Engineer: The target is a bacterial Smr domain-containing protein: MKLKKLDLHGIKHQEVDRMVENFIFLNQADVPLEIVCGNSQRMIDLVIEVLIRVECQDYEQIRFGTVIIRKL

The starting nanobody, numbered sequentially along its chain, is: QVQLQESGGGLVQAGGSLRLSCAASGSLSSNDIVGWYRQAPGKQREFVAISLTERTLYAGSVKGRFTISRDNAKNTVYLQMNSLEPEDTAVYYCNVNNPYGNYWGQGTQVTVSA

Computed backbone of the complex, before any changes:
Amino acid sequence: MKLKKLDLHGIKHQEVDRMVENFIFLNQADVPLEIVCGNSQRMIDLVIEVLIRVECQDYEQIRFGTVIIRKL
Amino acid sequence: QVQLQESGGGLVQAGGSLRLSCAASGSLSSNDIVGWYRQAPGKQREFVAISLTERTLYAGSVKGRFTISRDNAKNTVYLQMNSLEPEDTAVYYCNVNNPYGNYWGQGTQVTVSA
């Protein structure tokens, strides 16, 4: 089954906060959700910071640059 | 698989301090995201502190009182807890997040008496 995905490749860091929050808000009933951060530890950090702020209960990286949200 | 072991919990009076330790079974990379969470009875596990690559975040309720730190030589993560209050009572969990997964320790009980 293919997960709903937000792909952040090429997205400016200043937009990440808004885009990730909107993606979660719109899709929270459809966990697990996938966020592709690309080859950037900085982007991974920004995504995790959003997950902390929205009180995500269960997330994990499944490979470098890919975060799965399992429970909100 | 990374195994995590917390220690340093216990009973302390309000206003007191504790230092929690989390020993990891393998080498922690600078890209490993380490943190502390806590869970009080009947509540969901909540964020306490997390060390991202370039910055550290704290829950608003602990900011200024708690400090996360890391000793690379000992492969250990710490949580210094000052000015403890009864509402800090919980089981505290160490967490490591890296490209291989999201790992949790078994937890250590912290109890703050009035």

Analyst: Every structure and every effect on binding here comes from computation, not experiment.

Engineer: If P99A+Y100V were made, would you predict a stronger or weaker binder?

Analyst: Much weaker. In the starting CDR3, P99 rests against target R63 and F64, while Y100 grazes target Q61. The variant cannot be placed reliably. Losing proline's rigid ring may matter, but the two edits cannot be separated. Neither is kept.

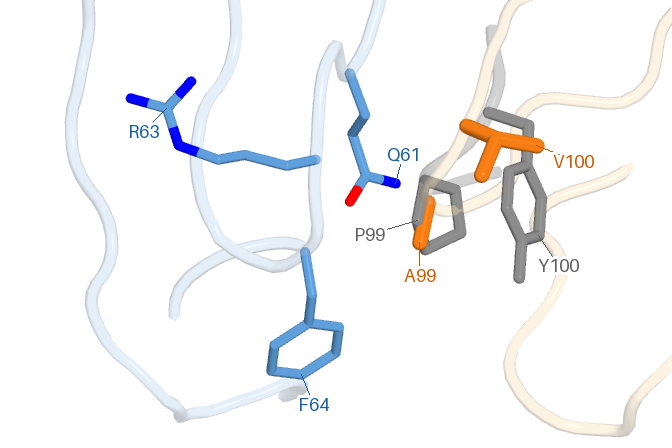
P99A+Y100V near target Q61, R63 and F64, with old side chains gray, new ones orange and target residues blue. Here and below, any dashes link polar atoms that lie close in one sampled model; the text counts only contacts that most of the models share.

Engineer: Tell me if L52F+N97R compromises predicted binding.

Analyst: Yes, severely. L52 in CDR2 lies against D45 and I48 on a target helix, and N97 in CDR3 hydrogen-bonds to target Q61. Both replacements are bulkier, but with no dependable pose, crowding is only a guess. The starting design stays.

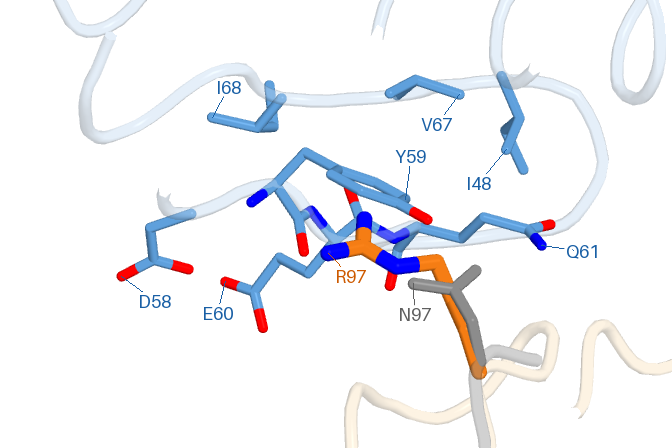
N97R, laid onto the earlier pose, near target Y59, E60 and Q61.

Engineer: What does L57Y do to the computed strength of the complex?

Analyst: It weakens it, so it is dropped. L57 in CDR2 leans on target E49, and with tyrosine the binder's placement becomes uncertain. A compact aliphatic side chain may fit beside this helix better than a long aromatic one.

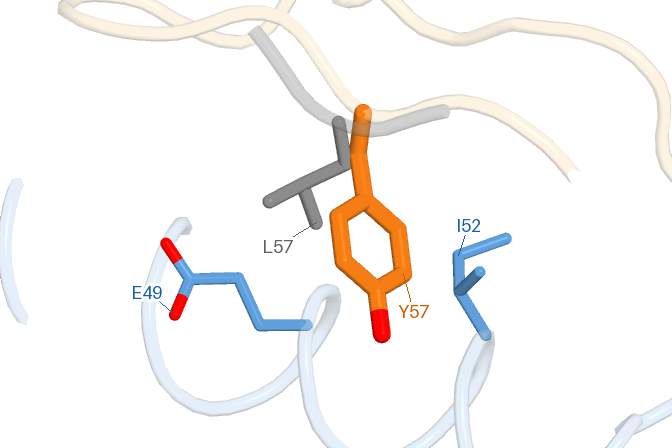
L57Y beside target E49 and I52.

Engineer: In the model, does L52M+P99E tighten or loosen the complex?

Analyst: It loosens it greatly, leaving no trustworthy arrangement. Flexible methionine replaces the branched leucine against target D45 and I48, and a charge replaces the proline against target R63 and F64. Glutamate could in principle pair with that arginine, but no benefit shows. Both edits are discarded.

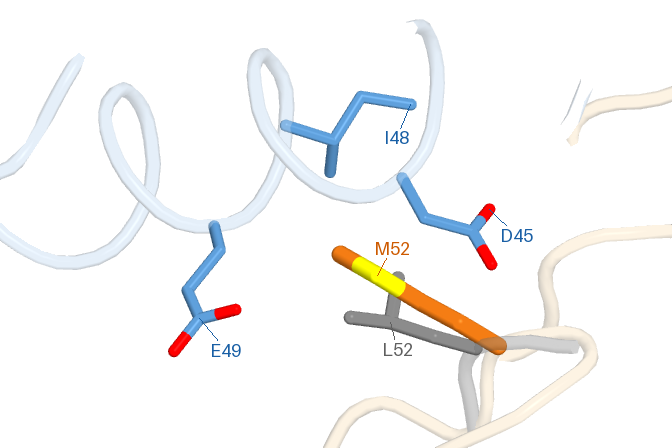
L52M, laid onto the earlier pose, near target D45, I48 and E49.

Engineer: How does I50T affect the predicted favourability of binding?

Analyst: It goes down sharply, and the model finds no convincing fit. I50 in CDR2 joins framework F47 in covering target I52. Threonine is smaller and more polar, so it probably spoils that hydrophobic patch. Isoleucine stays.

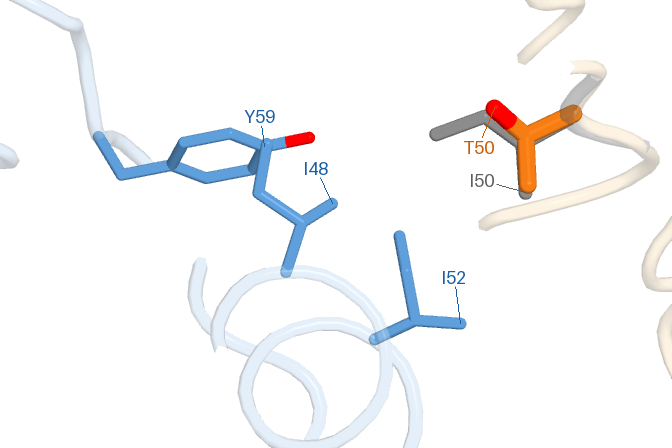
I50T, laid onto the earlier pose, near target I48, I52 and Y59.

Engineer: Does L57Y+N97K+Y100T leave predicted binding unchanged?

Analyst: No, it falls a long way, and the set is dropped. The original residues meet target E49, hydrogen-bond to target Q61 and brush that same glutamine, respectively; their replacements' contacts are unclear. L57Y is unfavourable alone, so this says little about either CDR3 edit.

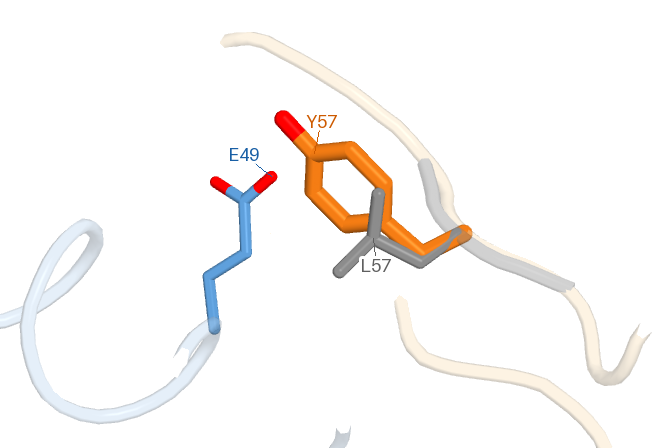
L57Y, laid onto the earlier pose, beside target E49.

Engineer: With N102S, would you expect a stronger or weaker binder?

Analyst: Far weaker, with no settled pose. N102 in CDR3 hydrogen-bonds to the backbone of target Y59 and lies against E60 on the same strand. Serine is also polar, but may be too short to do both. Asparagine stays.

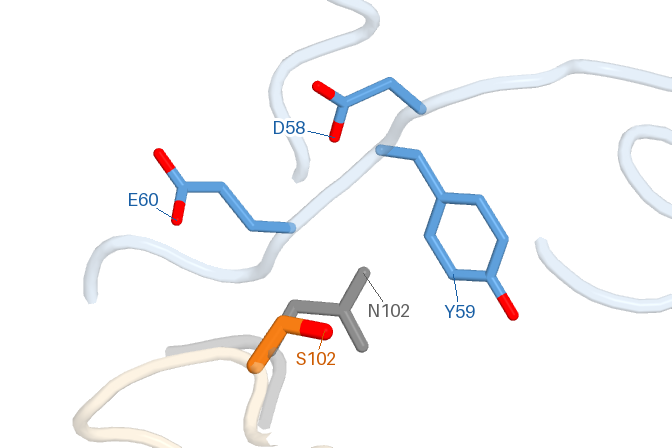
N102S, laid onto the earlier pose, near target D58, Y59 and E60.

Engineer: Tell me if N97S compromises binding in the model.

Analyst: Yes, badly, and the docking becomes unreliable. Serine may lack the reach for N97's hydrogen bond to target Q61, or for other contact with that strand. The starting nanobody is still the best design so far.

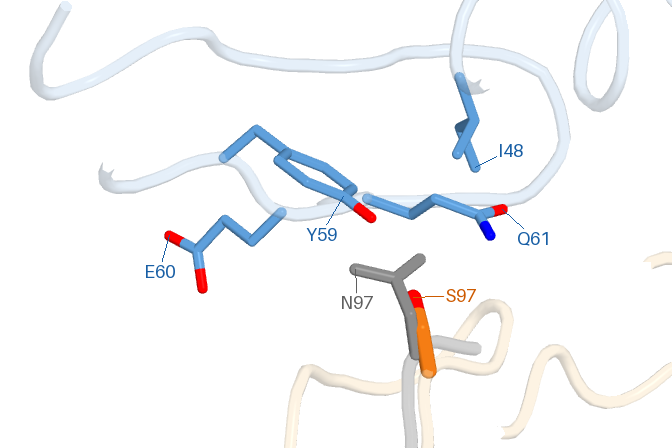
N97S, laid onto the earlier pose, near target Y59, E60 and Q61.

Engineer: What does N31T+R55K+Y100G do to the predicted strength of the complex?

Analyst: It strengthens it. T31 in CDR1 sits against target Q41 as asparagine did, K55 in CDR2 preserves the salt bridge to target E49, and G100, like tyrosine, only skims target Q61. Such similar contacts don't explain the gain or single out an edit. All three enter the best design so far.

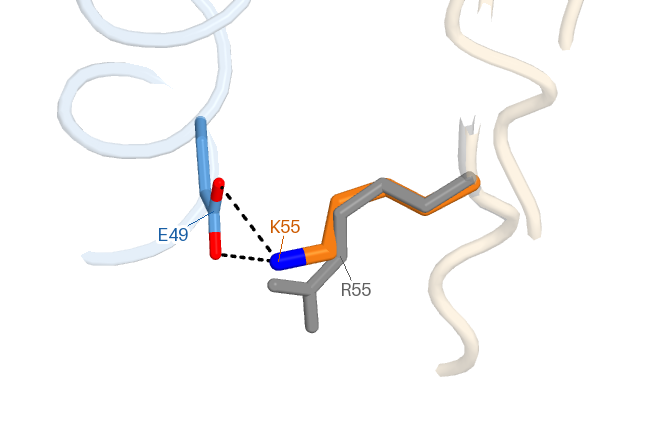
R55K beside target E49.

Engineer: Does I33S+N98K tighten or loosen the modelled complex?

Analyst: It tightens it, and both edits carry forward. Position 33 in CDR1 gives up most of its contact with target I48, while position 98 in CDR3 stays at the fringe of target Q61.

Elsewhere, T31's backbone gains a hydrogen bond to target Q41, L52 reaches target E49, and P99 reaches target Q61, though N97 loses its hydrogen bond to that glutamine. The benefit may come from the binder settling slightly differently.

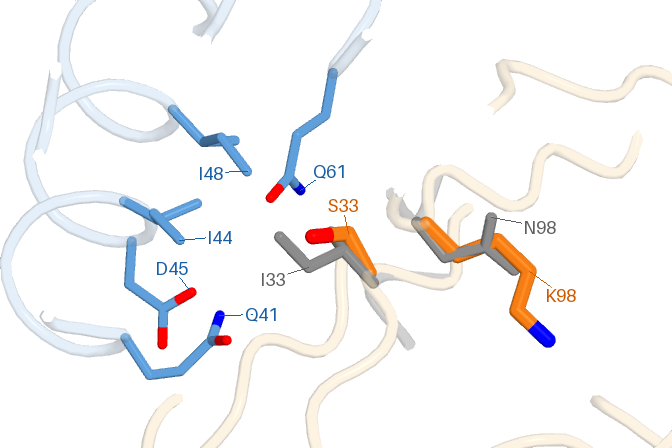
I33S+N98K with target Q41, D45, I48 and Q61.

Engineer: How is the computed favourability of binding affected by G100P+N102W?

Analyst: It drops steeply. By now G100 makes a backbone-to-backbone hydrogen bond with target Q61. Proline, which restricts the backbone and has no amide hydrogen, loses it and only brushes target Q61 and I62.

W102 spreads over target Y59, E60 and Q61 but gives up the hydrogen bond to Y59's backbone. T31 also leaves target Q41, and N97 leaves target Y59. Extra bulk apparently cannot make up for these losses, and neither edit is kept.

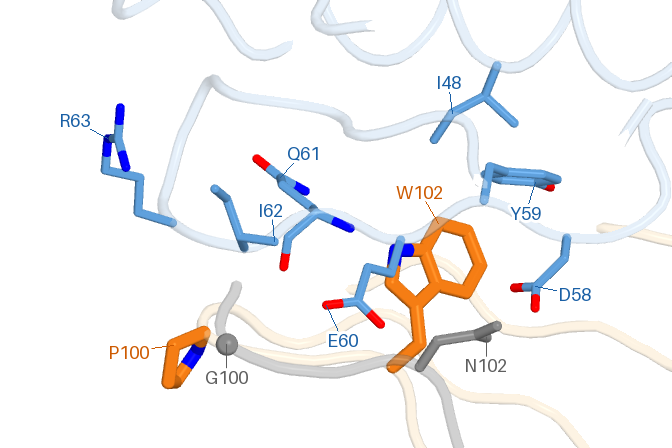
G100P+N102W along target Y59, E60, Q61 and I62.

Engineer: Does N97K leave modelled binding unchanged?

Analyst: No, binding goes up, giving a new best design so far. N97 now lies against target Y59, and lysine does too, perhaps more comfortably with its long aliphatic stem. L57 gains contact with target I52, and P99 with target R63.

Against that, the backbone hydrogen bonds from T31 to target Q41 and from G101 to target Q61 disappear, as does L52's contact with target E49. Lysine also featured in an unfavourable trio earlier, which shows why grouped edits are hard to judge.

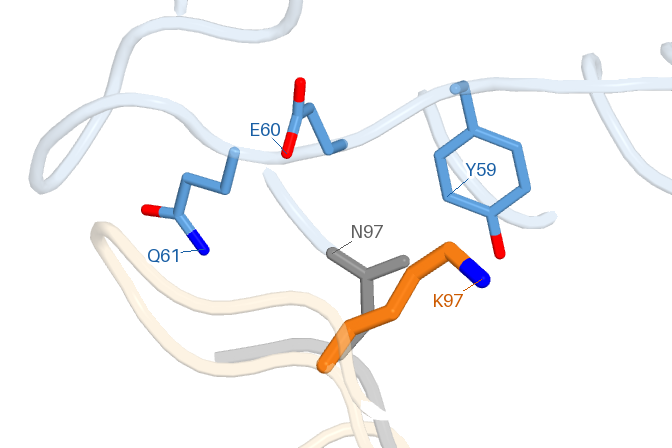
N97K beside target Y59, E60 and Q61.

Engineer: If L52Y+K98Y+P99S were made, would the predicted binder be stronger or weaker?

Analyst: Much weaker, with no credible placement, so none is kept. K98 hardly meets target Q61, but L52 covers target D45 and I48, and P99 covers target Q61, R63 and F64. Losing those two snug fits is a plausible cause, though neither is isolated.

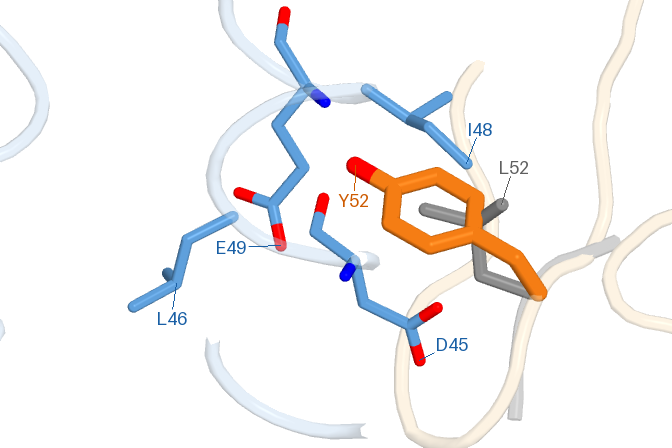
L52Y, laid onto the earlier pose, near target D45, I48 and E49.

Engineer: Tell me if L57E+K97R compromises computed binding.

Analyst: Yes, heavily. L57 rests on target E49 and I52, whereas glutamate puts a negative charge close to that E49. R97 stays against target Y59 and adds a hydrogen bond to its backbone, while N102 loses contact with target E60. Repulsion is the likeliest culprit, but arginine may contribute. Both edits are dropped.

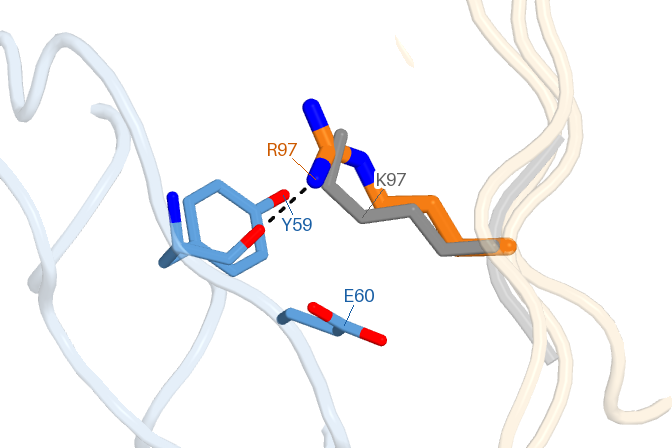
K97R beside target Y59 and E60.

Engineer: What does T53R+K98T do to the strength of the modelled complex?

Analyst: It weakens it greatly and leaves the pose in doubt. T53 in CDR2 hydrogen-bonds to target D45 through both backbone and side chain, while K98 is marginal at target Q61. Arginine complements aspartate's charge, but may be too long to reproduce that close geometry. The pair is not kept.

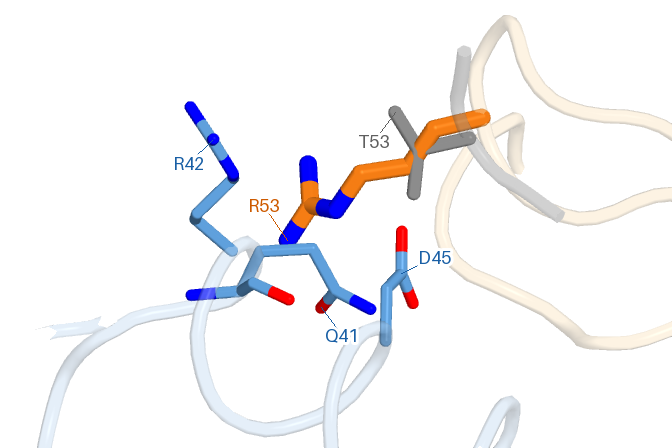
T53R, laid onto the earlier pose, near target Q41, R42 and D45.

Engineer: In the model, does T31I+P99K+G101Y tighten or loosen the complex?

Analyst: It loosens it a great deal, and no clear binding mode emerges. T31 loses the hydroxyl it carried beside target Q41, G101 acquires a large ring near target Q61, and position 99 becomes positive near target R63. Any of these could hurt, and all are discarded.

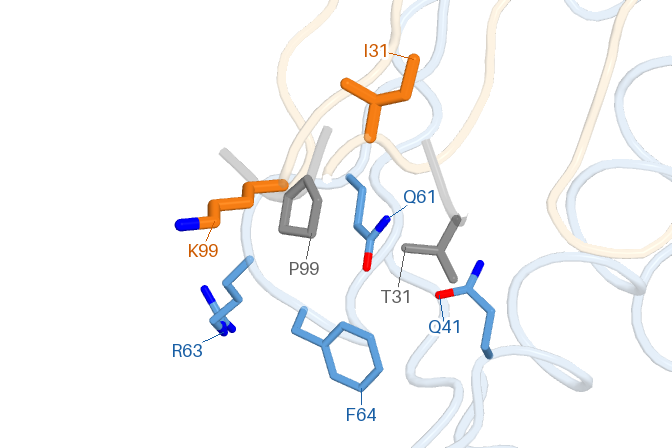
T31I+P99K, laid onto the earlier pose, with target Q41, Q61, R63 and F64.

Engineer: Which design comes out best overall?

Analyst: The one carrying N31T+I33S+R55K+N97K+N98K+Y100G. It is predicted to bind far better than the start, with a confidently modelled interface: QVQLQESGGGLVQAGGSLRLSCAASGSLSSTDSVGWYRQAPGKQREFVAISLTEKTLYAGSVKGRFTISRDNAKNTVYLQMNSLEPEDTAVYYCNVKKPGGNYWGQGTQVTVSA

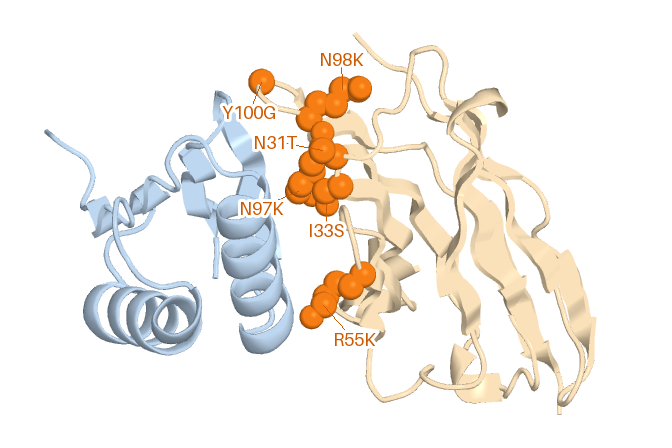
The whole final complex, with the target pale blue, the binder pale orange and side chains that differ from the start as orange spheres.

Engineer: What does this target want from a binder?

Analyst: Along the target helix, the predictions favor hydrophobic cover: binder F47, I50 and L57 over target I52, and binder L52 over target D45 and I48. They also favor a short hydrogen-bonding residue at binder 53 for target D45, and a positive charge at binder 55 for target E49. Binder T31 rests on target Q41.

Along the target strand, they favor binder K97 against target Y59, binder N102 against target E60, and binder G100 pairing backbones with target Q61. Binder P99 covers target Q61, R63 and F64, and framework R45 hydrogen-bonds to the backbone of target Q57.

Single edits argue against threonine at binder 50, tyrosine at 57, and serine at 97 or 102. Grouped edits suggest, less firmly, avoiding a negative charge near target E49 and leaving binder L52, T53 and P99 in place.